The target, a NADAR domain-containing protein from Mycosphaerellales: MSWEQLDGKGPRWIGDDLPDLPKELQYAQDLPPKVTDKSVFFFGFDRPEKECCLHEQYMMYHKALLMGDEEVAAKVLEADTPAKAKKLGREVKNFKQETWDKNCDEVVEEGNFLKFSQNEDLGKVLLGTGVRQIVETSPNDRLWGIGFNTDDAEGNEREWGENKLGKALERARERLGK

The starting design, a 75-residue minibinder: GKSLVEIMQRFYKYVALLLLEKGADAEDEYEEYEKLFMEVIEKLKKSKSKEDQEQVPKITSILNQMWNVYDYVLQ

Structure prediction before any mutation:
Amino acid sequence: MSWEQLDGKGPRWIGDDLPDLPKELQYAQDLPPKVTDKSVFFFGFDRPEKECCLHEQYMMYHKALLMGDEEVAAKVLEADTPAKAKKLGREVKNFKQETWDKNCDEVVEEGNFLKFSQNEDLGKVLLGTGVRQIVETSPNDRLWGIGFNTDDAEGNEREWGENKLGKALERARERLGK
Amino acid sequence: GKSLVEIMQRFYKYVALLLLEKGADAEDEYEEYEKLFMEVIEKLKKSKSKEDQEQVPKITSILNQMWNVYDYVLQ
């Protein structure tokens, strides 16, 4: 495919005139993972060879199973995009937020353990973080990340969010190293 | 002309701005761009060009960031 054909597909050529994104959303390509003596800071999915759809499919599949919705669970297995899996997750019958909140940390840890144990190169990256704290620098997510981007994370540790994803990755790292 | 990475970064910028402005009303448009990103990634994966293969992680990273914005807005 000629990539020139893509240049015209946006809304009337997305020109240079678009306003800048808020700083916390500009990090997709400009803020590589940062490694210090104590921590690894990264945001989003730092391993681009893994497809987003498989991860979201796993999450929504287990959400549906937790709530006993076998019909949605089966539909999720056929979702071919992360957005479709997420939409199906919103359709789970008898959804109980409290049940999901109590179990989601274990679901996320197990999913990441499976991901990193099933791909040798990714496993080496995760183990290579050593004993460092793994910090998800998602500036708009204070539950799964810390609510700060990489440039603003250090010096604001007292104001960090829960970093549930980073903690799940640390637990998966521990299991992988056994 | 513009590189593929530059083109896809501009698509990300547009979609992210749209999600911030319109929230759920941008969902259909997000899905359209998500499919576009996935199609580009699949073509790059099937290419025998080393240059194309090296772009796969770059375009995937942009898609992952676009999804993070979508997930945040529509949580």

The binder's three helices covered a broad site. Helix 1 ran from the target's N-terminal helix, around W3, L6 and D7, to the stretch between L18 and L25. Helix 2 reached from that same N-terminal helix to a patch spanning T81 to R90, and helix 3 lay against target residues including F45, K86 and N140. All the structures and binding outcomes described here were computed, and none came from an assay.

Each variant was made from, and compared with, the best design so far, called the parent. Mutations always refer to binder residues.

The first variant was L4→E in helix 1, where the leucine rested against the target's W3. Predicted affinity stayed about the same, and the mutation was not kept. The glutamate lay against target L6 instead. The binder's V40 and L44 lost touch with W3 while its K2 picked it up, so gains and losses may have cancelled.

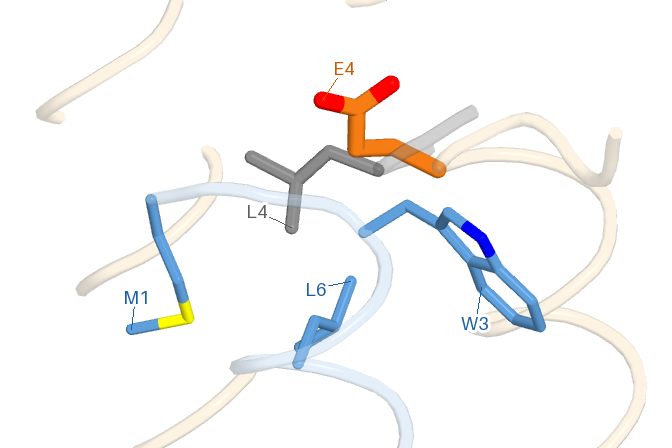
L4→E beside target M1, W3 and L6, with the old side chain in gray, the new one in orange and target residues in blue. These views use one predicted model apiece and draw its polar contacts as dashes; the description keeps to bonds found in a majority of the models.

F11→K, also in helix 1, replaced a phenylalanine that touched the target's I14. Computed binding went up, and this variant became the parent. The lysine lay along target L6 and hydrogen-bonded to the backbone of L6 and K9. Its long, flexible chain ends in an amino group that can donate hydrogen bonds to backbone carbonyls, which a phenyl ring cannot do, and this probably helped. Other contacts shifted too, including a new salt bridge from binder D28 to target K87.

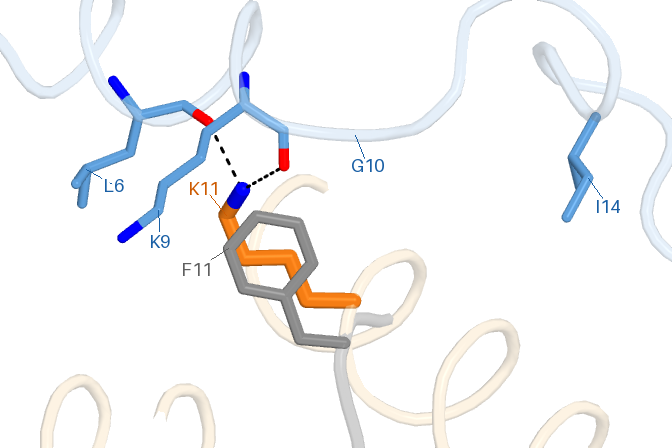
F11→K with target L6, K9, G10 and I14.

In helix 3, D52→H changed an aspartate that only grazed the target's M1. The variant came out about level in the prediction, so the parent stayed. The histidine reached target W3 while the binder's V40 lost contact with it, perhaps an even trade.

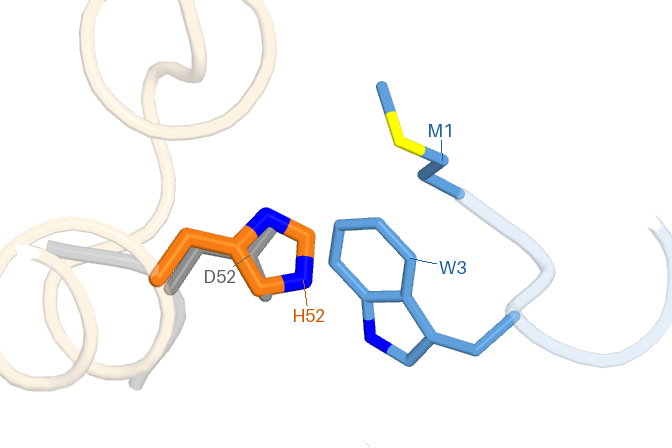
D52→H near target M1 and W3.

V40→F put an aromatic ring in helix 2, in place of a valine that touched target W3. Computed binding was essentially unchanged, and the valine was retained. The phenylalanine settled against target M1 and L6, and the salt bridge between binder K2 and target D7 disappeared. The extra bulk seems to have rearranged contacts without improving them.

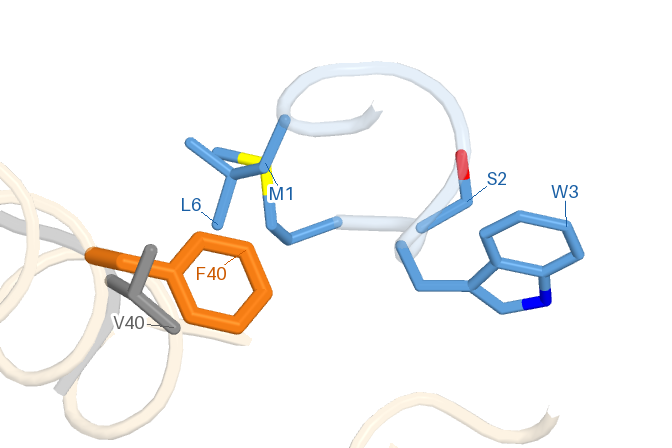
V40→F among target M1, S2, W3 and L6.

Next came N64→L in helix 3. The asparagine sat against the target's F43 and F45, hydrogen-bonding to the backbone of F45 and to D46. The variant was predicted to bind more weakly. Leucine touched target G44 and C52, but its side chain cannot form hydrogen bonds. The two residues are similar in size, which suggests that this target loop needed the polar amide as a partner.

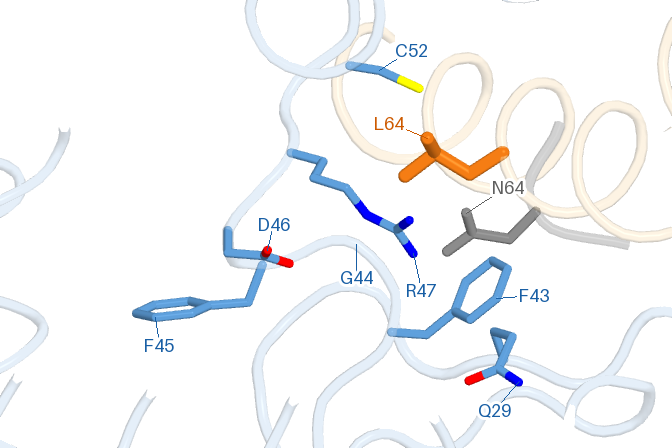
N64→L at the target's F43, G44, F45, D46 and C52.

E27→G removed a helix 2 side chain that lay against target K87 and formed a salt bridge with R90. Predicted affinity fell. Glycine made no consistent contact with the target, and the neighboring bridge from binder D28 to K87 went as well. Losing a negative charge opposite this basic patch is the likely cause, though glycine's tendency to loosen helices may have contributed.

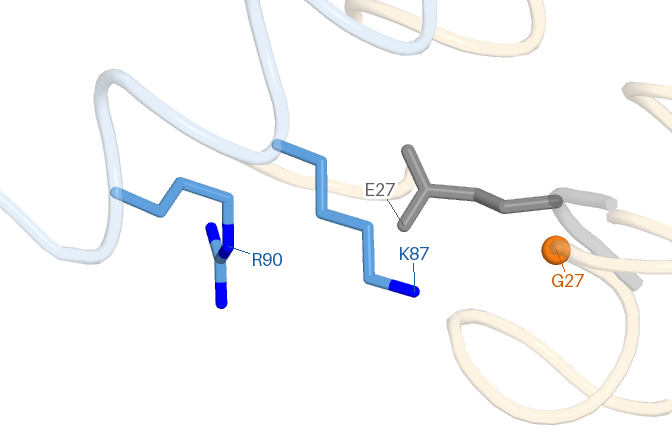
E27→G opposite target K87 and R90.

W67→R replaced a helix 3 tryptophan that touched F43 and F45 on one part of the target and P82, A83 and K86 on another. This variant came out behind in the prediction. Its position on the target was too uncertain for new contacts to be read. The broad indole ring probably filled a largely nonpolar space between the two segments, where a slender, positive arginine would fit poorly, especially near K86.

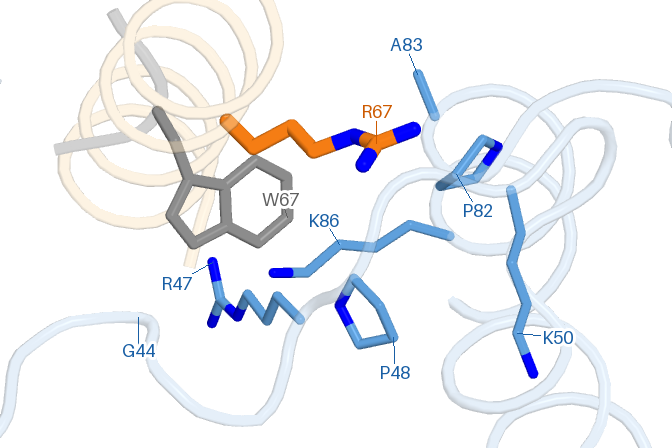
W67→R with nearby target residues, including G44, P82, A83 and K86.

Back in helix 1, M8→E altered a methionine that only brushed the target's L6. Computed binding went down, and no reliable bound arrangement emerged. So slight a contact does not explain the loss. One possibility is that a new negative charge was unwelcome near a target helix carrying E4 and D7.

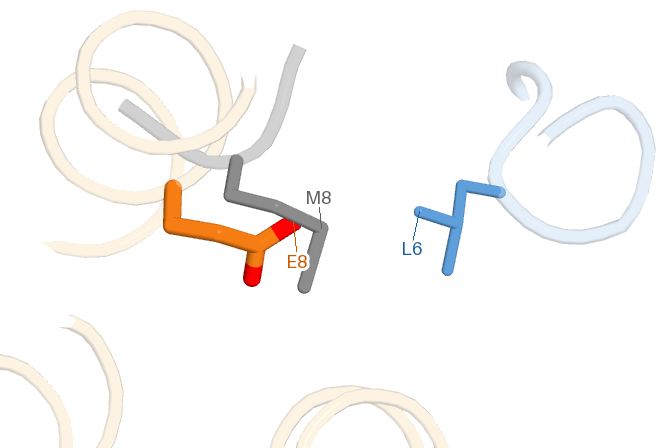
M8→E next to target L6.

E34→R reversed a charge in helix 2. The glutamate lay against target F45 and A83, with hydrogen bonds to T81 and the backbone of A83. Predicted affinity fell sharply, and the variant could not be placed on the target with confidence. A carboxylate is well suited to accepting hydrogen bonds from a threonine hydroxyl and from the exposed backbone NH groups at the start of a helix, where A83 sits. Arginine is longer and a donor, so it presumably could not take over that role.

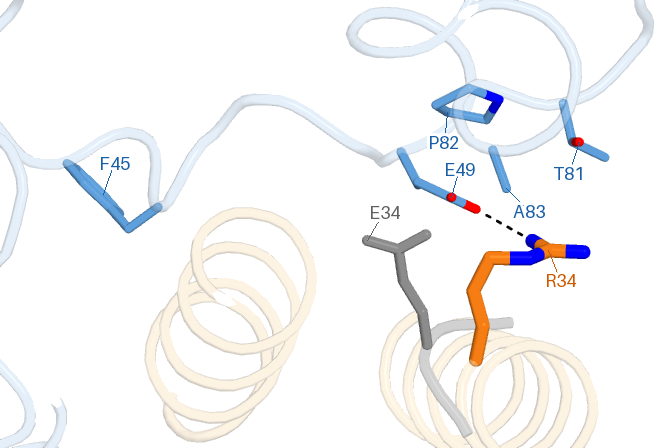
E34→R with target F45, E49, T81, P82 and A83.

Further along helix 2, L44→E exchanged a leucine that leaned on the target's W3. The variant came out behind its parent in the prediction, with no well-defined binding mode. A nonpolar side chain can shield a tryptophan ring from water, whereas a carboxylate prefers to stay solvated, which probably made it a poor substitute.

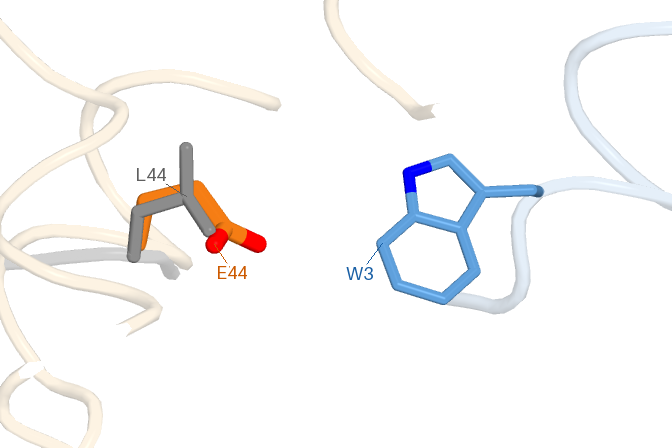
L44→E beside target W3.

E27→K put a positive charge where the glutamate had touched target K87 and paired with R90. Computed binding went down steeply. The modelled complex was too uncertain to interpret, but the comparison with glycine is informative. Removing the charge had a cost and reversing it had a larger one, as expected if attraction to K87 and R90 had turned into repulsion.

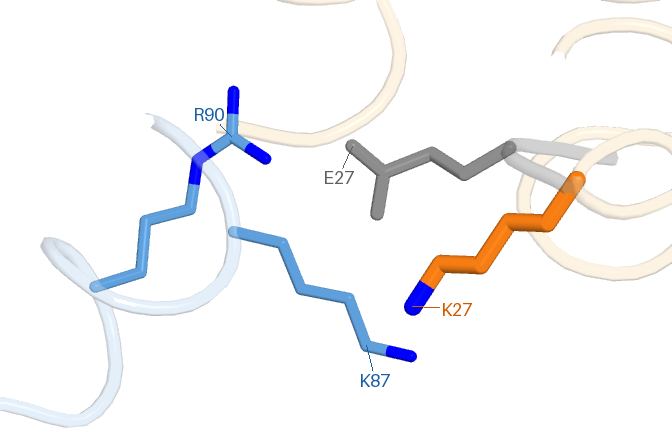
E27→K facing target K87 and R90.

One helical turn away, E31→I replaced a glutamate that touched the target's K84 without forming a salt bridge. The variant was predicted to bind much more tightly and became the parent, now carrying both F11→K and E31→I. The isoleucine nestled against target A83, K84 and K87, and in helix 3 the binder's N68 and D71 gained hydrogen bonds to target N140.

A lysine is charged only at its tip, and the rest of its side chain is hydrocarbon. Together with the methyl group of A83, the stems of K84 and K87 probably offered a nonpolar surface that suited isoleucine. Even on a basic patch, the better partner can depend on which part of a side chain a position faces.

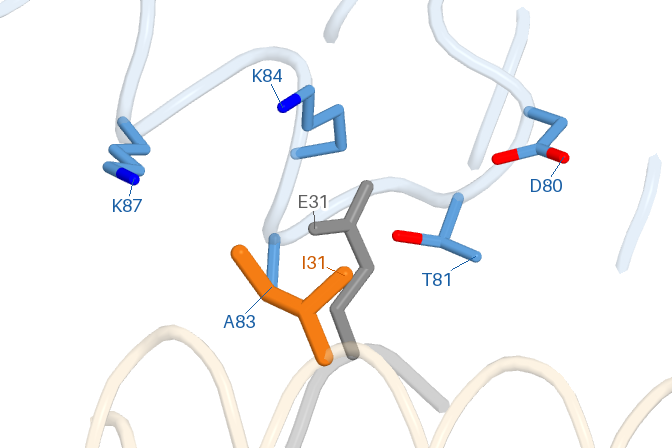
E31→I with target D80, T81, A83, K84 and K87.

On this parent, L44→A shortened the helix 2 leucine that rested on target W3. Predicted affinity fell. Alanine still touched W3 but presumably covered less of the ring, and the hydrogen bond from binder D71 to target N140 was lost. Taken with L44→E, this suggests that the position benefits from both size and nonpolar character.

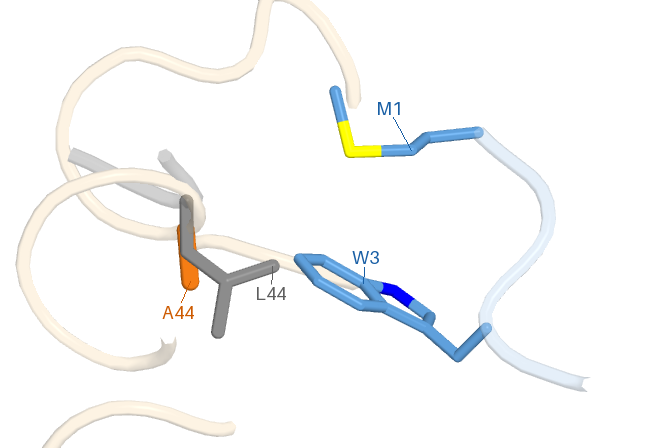
L44→A near target M1 and W3.

E27→K was then made in the parent containing I31, where the glutamate still contacted target K87 and bridged to R90. The variant came out far behind in the prediction and had no dependable placement on the target. The added packing nearby apparently could not offset a positive charge facing those basic residues.

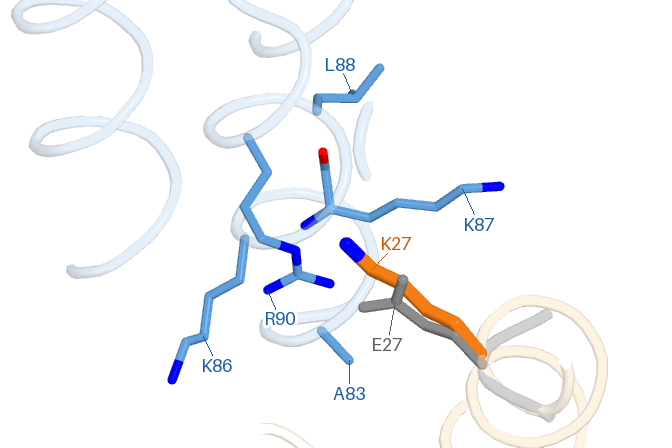
E27→K, superimposed on the earlier design's pose, with target A83, K86, K87, L88 and R90.

K43→Y, in helix 2, swapped a lysine that made only glancing contact with the target's M1. The variant was predicted to bind much more weakly, although the tyrosine hydrogen-bonded to the backbone of M1 and lay against target W3. Across the interface, binder T60 and L63 lost contact with target F45, and binder N64 lost its hydrogen bond to the backbone of target F43. The local gains may have come at the price of shifting helix 3 on that loop, a reason to check the whole interface after any mutation.

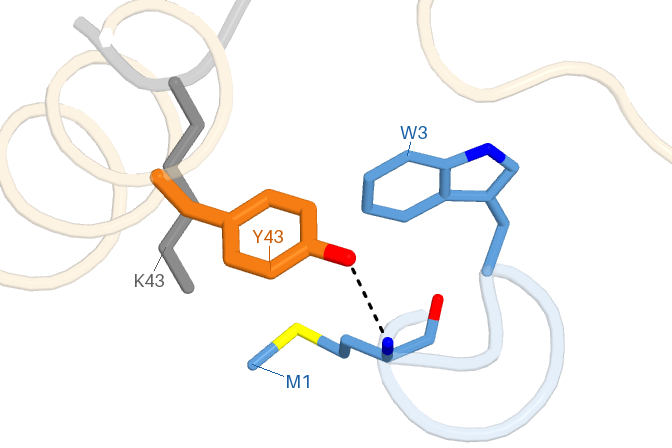
K43→Y alongside target M1 and W3.

The best design overall carried F11→K and E31→I. It was predicted to bind much more tightly than the starting design, and its interface was modelled with confidence.

Its sequence: GKSLVEIMQRKYKYVALLLLEKGADAEDEYIEYEKLFMEVIEKLKKSKSKEDQEQVPKITSILNQMWNVYDYVLQ

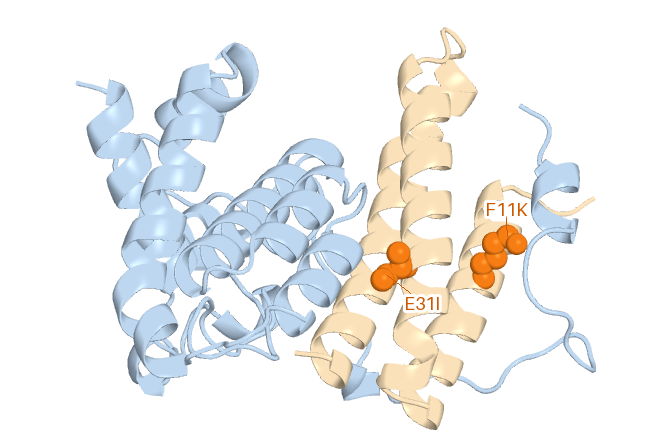
The whole final complex, with the target in pale blue, the binder in pale orange and side chains that differ from the start as orange spheres.

For this target, the predictions favor a binder that meets the T81 to R90 patch with mixed chemistry: an acid at position 27 for R90, a nonpolar side chain such as isoleucine at 31 for A83 and the lysine stems, and a hydrogen-bond acceptor such as glutamate at 34 for T81 and the A83 backbone. At the target's F43 to F45 loop, they favor a polar amide at binder position 64 and a large aromatic at 67. Around the target's N-terminal helix, they favor a lysine at binder position 11 to reach the backbone and a full-sized nonpolar residue at 44 to cover W3. The binder's K13, L17 and L20 also held the target's L18 to L25 stretch, though they were never varied.

The mutations tried at binder positions 4, 40 and 52 made little predicted difference. The predictions argue against removing or reversing the charge at 27, arginine at 34 or 67, leucine at 64, glutamate at 8 or 44, and shrinking 44 to alanine. They also disfavor tyrosine at 43, whose new contacts at the target's N-terminus came with losses at its F43 to F45 loop.